This site posed a problem of mixed chemistry: a binder had to cover leucine and isoleucine side chains on a helical surface while accommodating the charged and polar residues among them. The target was a Drosophila melanogaster protein, possibly a single domain of it, and the binder was a nanobody. All structures and binding changes were computed, and none was checked by experiment.

Target sequence: MAPKFNNSADVLTLNIVDLRKIVPPAEIECLEQKKRNEEELKAEREDIHVKLNKTLQRLIRVDDQLEVDRISDQEYRYLESLRRRMSLRHQLLAERLVRVGSRLARAKFELSKLETAIYENLLNRGLI

Starting nanobody: EVQLVESGGGLVQAGGSLRLSCVASGIILSKQGIAWYRQPPGNERDWVATIAGRQTFYADSVKGRFTVSRDNAKNTLYLQMNSLEPEDTATYYCWDNNNRIWGQGTLVTVSS

The two are predicted to dock like this:
Amino acid sequence: MAPKFNNSADVLTLNIVDLRKIVPPAEIECLEQKKRNEEELKAEREDIHVKLNKTLQRLIRVDDQLEVDRISDQEYRYLESLRRRMSLRHQLLAERLVRVGSRLARAKFELSKLETAIYENLLNRGLI
Amino acid sequence: EVQLVESGGGLVQAGGSLRLSCVASGIILSKQGIAWYRQPPGNERDWVATIAGRQTFYADSVKGRFTVSRDNAKNTLYLQMNSLEPEDTATYYCWDNNNRIWGQGTLVTVSS
Repeated sequence: MAPKFNNSADVLTLNIVDLRKIVPPAEIECLEQKKRNEEELKAEREDIHVKLNKTLQRLIRVDDQLEVDRISDQEYRYLESLRRRMSLRHQLLAERLVRVGSRLARAKFELSKLETAIYENLLNRGLI
Repeated sequence: EVQLVESGGGLVQAGGSLRLSCVASGIILSKQGIAWYRQPPGNERDWVATIAGRQTFYADSVKGRFTVSRDNAKNTLYLQMNSLEPEDTATYYCWDNNNRIWGQGTLVTVSS
């Protein structure tokens, strides 16, 4: 007997309204919660990218200003202080970006796992 | 117009080294915040390293093993990767933060 085809990449294609007809409400709520969590993490990642872009632009401008030959001592001290603060901000934002990326990867994995479990259950029961 | 082209990816044994290149056209790299990102199979792109002016920054997972540098004469960004581990397997991209442009990526596979 040939083995049955098992393609876990063919996770549920039905929209949430159709799923409510054949999936227990508790599983639907769990699915919706995981989708909200993923979307919240995507939004946080995008916000961090915007902030990183602004921080990098300031760092480039500060470095350019520090290379001017006739900069006063007071102006030099101000720009160096700003450079240090912006460098710290970049490092902290970049560290947050790595953490959000890890959380998003986990959230995507957990959502896909739940979708696969629901799909397999429906398939085994002949509902799809 | 503006293009970033990565190269230097390949198959390497764990503990090995590889140097990636990102050649830019249509921009001057020394005037940009430019970064390396990587996308492990089936995962999101993760930040690896940034060079901005004279400053370099690294993700904790690569500090001490990877070095980002720039050759202004060749308008080329480099990522020197040492002590490679299977967890470093990913497609590596360079990213121009100003123009929000990605390169096409270069695949690095680290075998155990």

Numbering is sequential along each chain, not by an antibody scheme. Each variant was compared with the incumbent, the best design up to that point.

## Positions 31 and 33

The first variant combined two CDR1 swaps, K to I at position 31 and G to D at position 33. Both old residues grazed target I60, and the glycine also grazed L56. Predicted affinity fell sharply. No reliable binding pose emerged, and the loss could not be assigned to either swap.

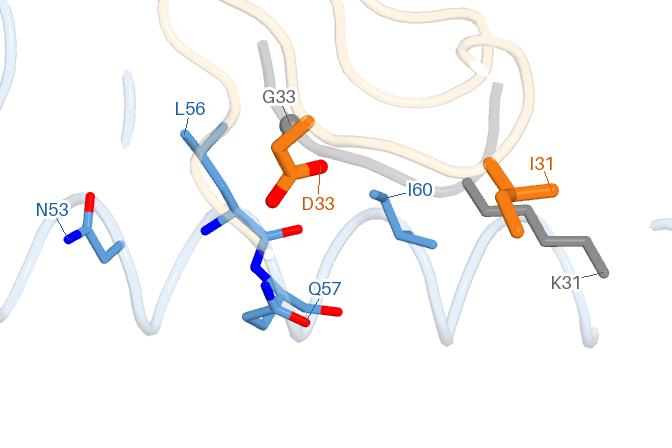
K to I at 31 and G to D at 33 near target L56 and I60, with old side chains gray, new ones orange and target residues blue. In every panel, a dashed line is a polar contact in that particular model; the description keeps to bonds found in a majority of the models.

## Arginine at 57

In CDR2, F to R at position 57 replaced a ring that rested against target L59, S87 and H90. The variant was far inferior by the score and could not be placed with confidence. A positive charge may have suited this partly nonpolar pocket poorly.

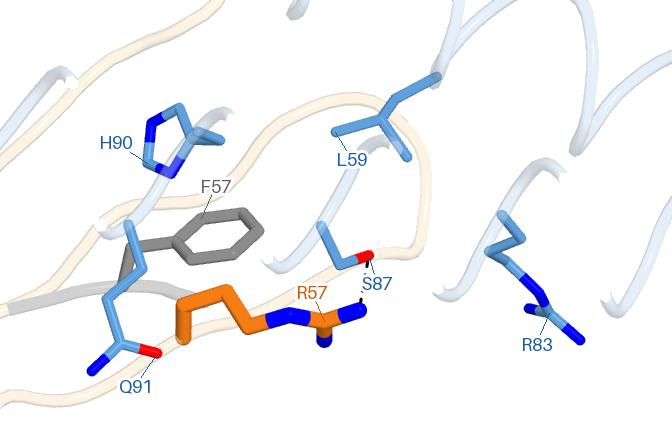
F to R at 57, with target L59, S87 and H90.

## Tryptophan at 33

G to W at position 33 put a large ring where glycine had only brushed target L56 and I60. Predicted affinity dropped steeply. The pose became uncertain, perhaps because there was too little room.

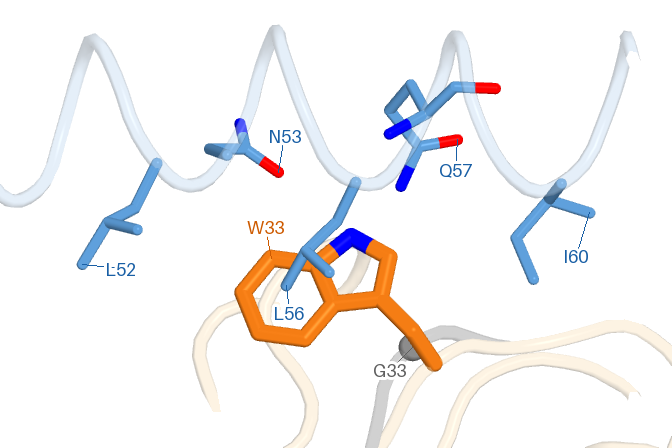
G to W at 33, overlaid on the earlier pose, near target L56 and I60.

## Positions 33 and 97

G to D at position 33, beside target L56 and I60, was paired with N to H at position 97 in CDR3. The asparagine had hydrogen-bonded to target N53 and lain against N53 and L56. This variant was far inferior by the score. It had no dependable pose, and either swap could have been responsible.

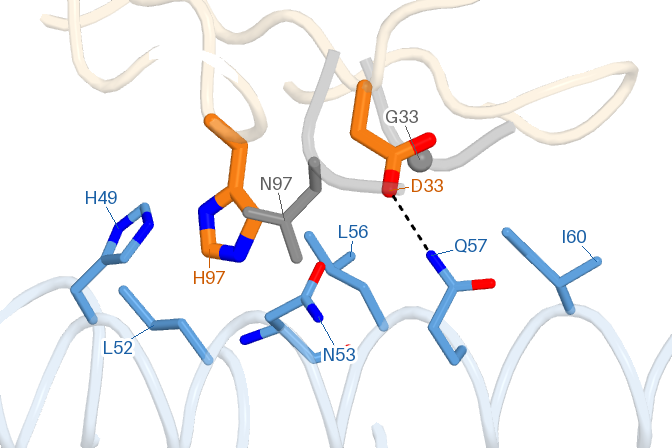
G to D at 33 and N to H at 97, with target N53, L56 and I60.

## Leucine at 100

R to L at position 100 removed a CDR3 arginine in light contact with target E46, V50 and N53. Predicted affinity fell. The leucine grazed only N53, and attraction to acidic E46 may have been lost.

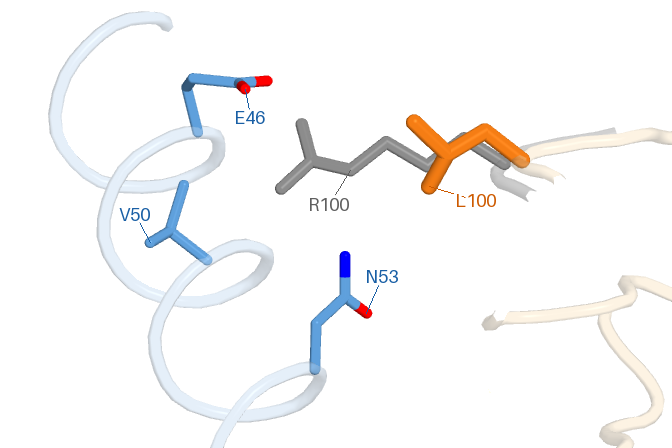
R to L at 100, with target E46, V50 and N53.

## Arginine at 97

N to R at position 97 replaced the amide bonded to target N53 and adjoining L56. The result was a large fall in predicted affinity. No convincing pose was found; arginine was possibly too long for the space.

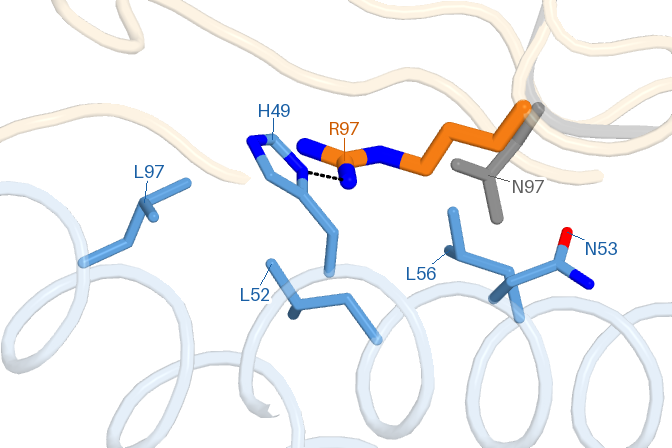
N to R at 97, with target N53 and L56.

## Threonine at 57

F to T at position 57 shortened the side chain facing target L59, S87 and H90. The variant was inferior by the score. Threonine merely skimmed S87, H90 and Q91, apparently leaving the pocket underfilled, and binder N97 lost its hydrogen bond to target N53.

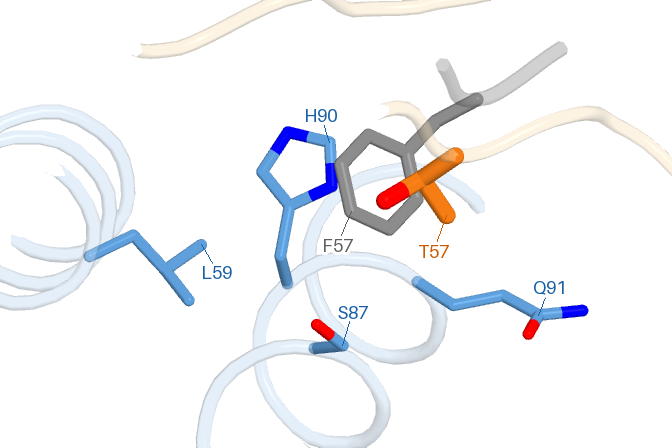
F to T at 57, with target L59, S87, H90 and Q91.

## Tryptophan at 57

F to W at position 57 enlarged the ring against target L59, S87 and H90. Predicted affinity rose, and this variant became the incumbent. Tryptophan kept those contacts, reached L56 and hydrogen-bonded to the S87 backbone, any of which may have helped. Binder Y58 and D60 gained backbone hydrogen bonds with target Q91 and E95, respectively.

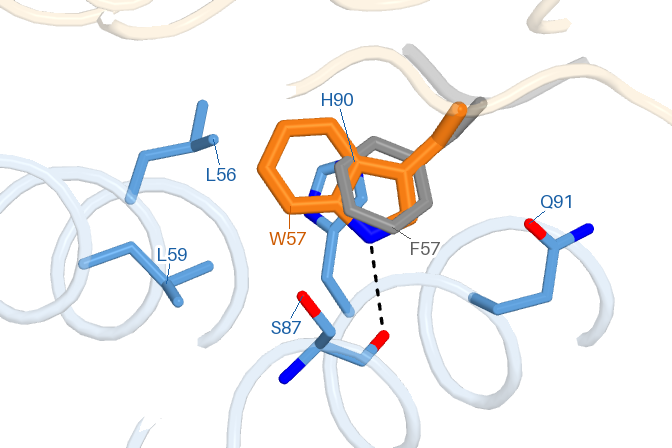
F to W at 57, with target L56, L59, S87 and H90.

## Positions 53 and 55

Two CDR2 swaps came together, G to R at position 53 and Q to E at position 55. The glycine had scarcely reached target D63, while the glutamine had hydrogen-bonded to R83 and S87. The variant was superior by the score, and both swaps were carried forward.

Binder R53 formed salt bridges with target D64 and E67, and binder E55 formed one with R83 while still bonding to S87. Charge pairing probably outweighed the loss of the newly gained L56 contact and the two backbone bonds, although the swaps' separate shares were unresolved.

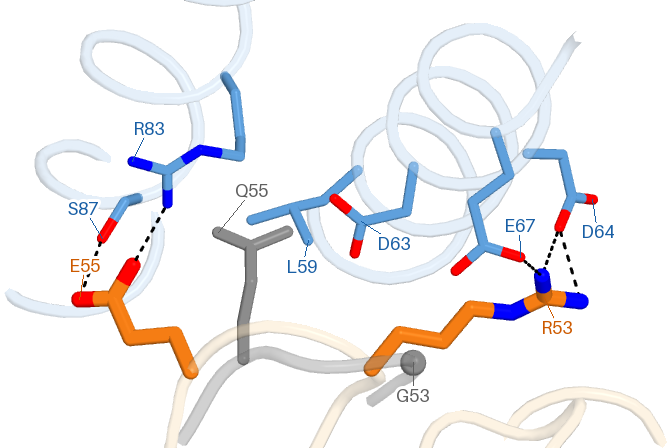
G to R at 53 and Q to E at 55, with target D64, E67, R83 and S87.

## Lysine at 59

A to K at position 59 lengthened a CDR2 residue that just reached target V98. Predicted affinity held about level, and alanine was retained. Lysine lay against V98, but the added contact brought no evident benefit.

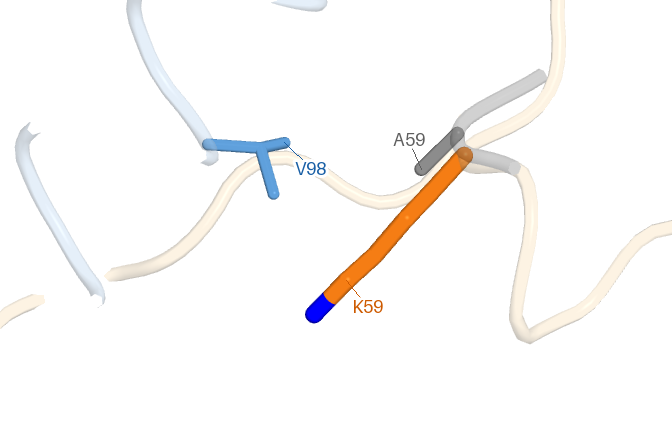
A to K at 59, with target V98.

## Glutamine at 57

W to Q at position 57 removed a ring that contacted target L59, S87, H90 and Q91 and hydrogen-bonded to S87. The two designs were comparable by the score, so the incumbent stayed. Glutamine lost L59 but kept the S87 bonds and added one to H90, which may have compensated.

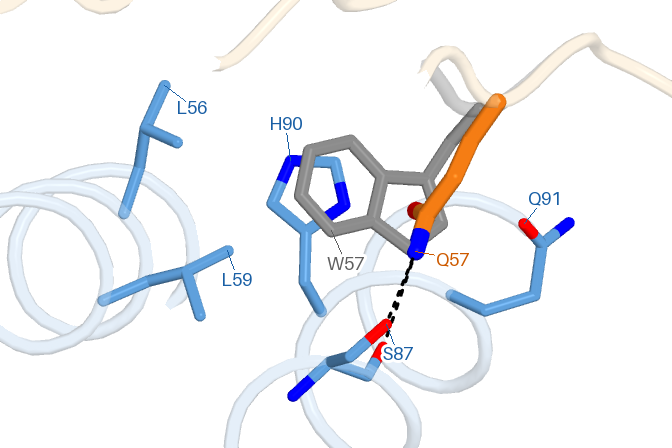
W to Q at 57, with target L59, S87, H90 and Q91.

## Phenylalanine at 57

W to F at position 57 restored the original residue in place of the tryptophan bonded to target S87. Predicted affinity rose, giving a new incumbent. Phenylalanine contacted L59, S87 and H90 without hydrogen bonds. Binder R53 now reached target I60, and binder E55 reached L59, though it lost its S87 bond and neared acidic D63. The reversal of the earlier ranking suggested that the preferred ring depended on the neighbouring swaps.

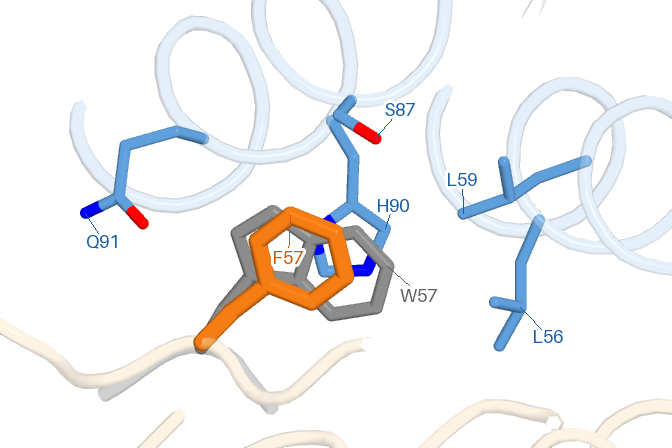
W to F at 57, with target L59, S87 and H90.

## Leucine at 95

W to L at position 95 removed a CDR3 ring that lay against target H49 and N53 and hydrogen-bonded to N53. Predicted affinity was essentially unchanged, and tryptophan was kept. Leucine made no lasting contact, and binder Y37 and N97 lost hydrogen bonds. A new salt bridge between binder R100 and target E46 may have offset these losses.

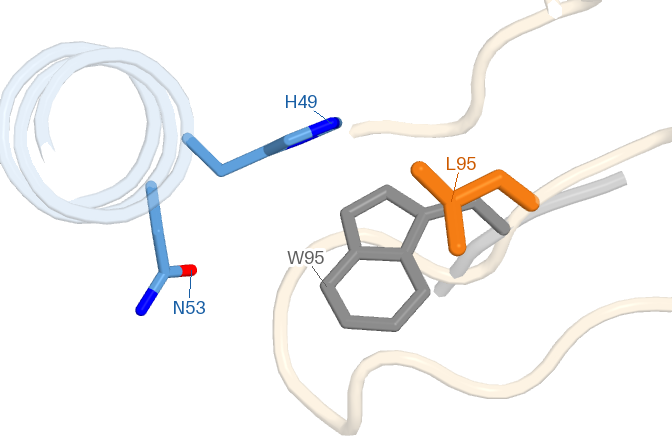
W to L at 95, with target H49 and N53.

## Positions 32 and 53

Q to T at position 32 accompanied R to G at position 53. The glutamine had grazed target I60; the arginine had contacted I60 and D63 and paired with D64 and E67. The variant proved inferior by the score. Threonine still grazed I60, whereas glycine lost both salt bridges, the likelier cause, though neither swap was tested alone.

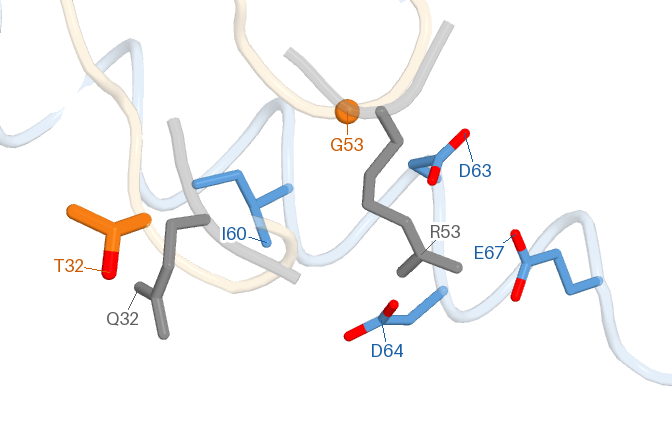
Q to T at 32 and R to G at 53, with target I60, D64 and E67.

## Tyrosine at 33

G to Y at position 33 added a ring where glycine lightly met target L56 and I60. Predicted affinity declined. Tyrosine packed against both, but binder R53 lost target I60 and binder E55 lost target L59. As with tryptophan, bulk here seemed to disturb the fit.

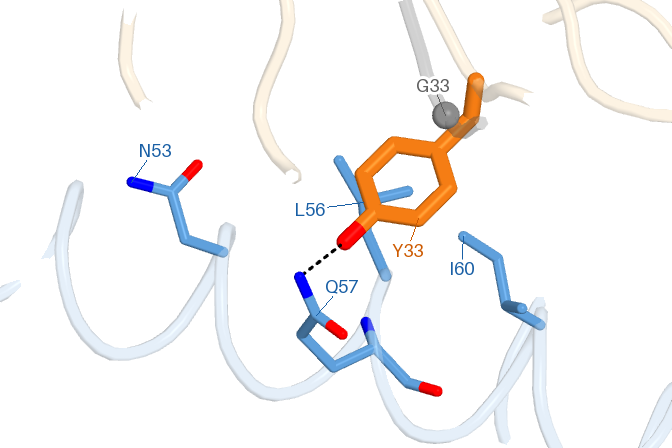
G to Y at 33, with target L56 and I60.

## Methionine at 57

F to M at position 57 exchanged the ring against target L59, S87 and H90 for a flexible chain. By the score, this variant was far inferior. Methionine touched the same residues. Binder E44, W47 and R53 each lost a packing contact while hydrogen bonds formed elsewhere, so the contacts did not explain so large a fall.

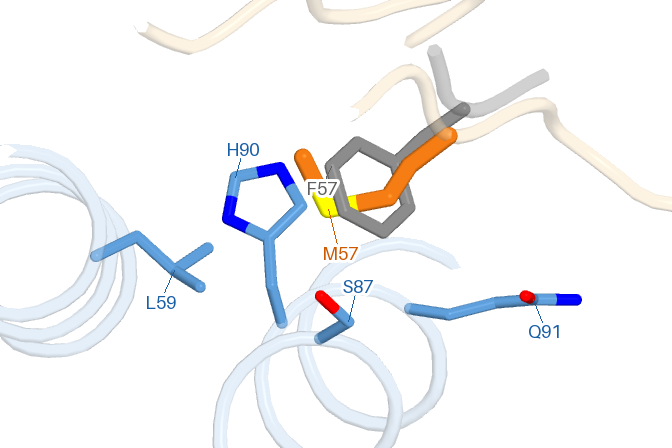
F to M at 57, with target L59, S87 and H90.

## Positions 50 and 97

T to E at position 50 was combined with N to T at position 97. Both old residues had touched target L56; the threonine hydrogen-bonded to H90 and the asparagine to the N53 backbone. Predicted affinity fell heavily. Binder E50 kept the H90 bond but packed less, and binder T97 traded the N53 bond for a backbone bond with target Q57. Charge beside L56 may have been costly, but the two effects were not separated.

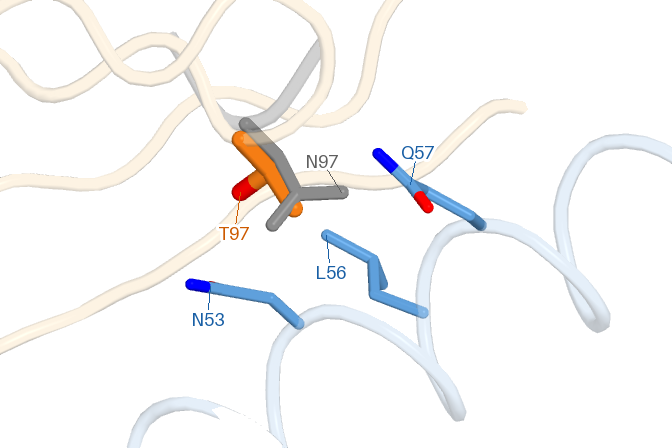
N to T at 97, with target N53, L56 and Q57.

## Final design and target preferences

The best design differed from the start only by G to R at position 53 and Q to E at position 55. It was far superior to the start by the score, with a confidently modelled interface.

Final nanobody: EVQLVESGGGLVQAGGSLRLSCVASGIILSKQGIAWYRQPPGNERDWVATIARRETFYADSVKGRFTVSRDNAKNTLYLQMNSLEPEDTATYYCWDNNNRIWGQGTLVTVSS

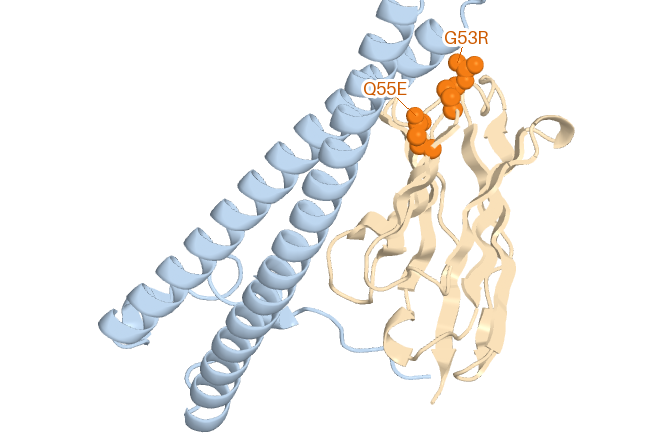
The final complex, with the target pale blue, the binder pale orange and the changed side chains as orange spheres.

The predictions favored complementary charges in CDR2: arginine at 53 facing target D64 and E67, together with glutamate at 55 facing R83. Binder R54 also paired with target D63. At 57 they favored an aromatic ring against target L59, S87 and H90, ultimately phenylalanine, although glutamine matched tryptophan. They also favored keeping glycine at 33, a compact amide at 97 and arginine at 100.

Binder T50 and the framework residues Y37, E44 and W47 supplied further contacts, but none was varied alone. Positions 59 and 95 each tolerated a swap. The predictions argued against large rings at 33, arginine at 97, and arginine, threonine or methionine at 57.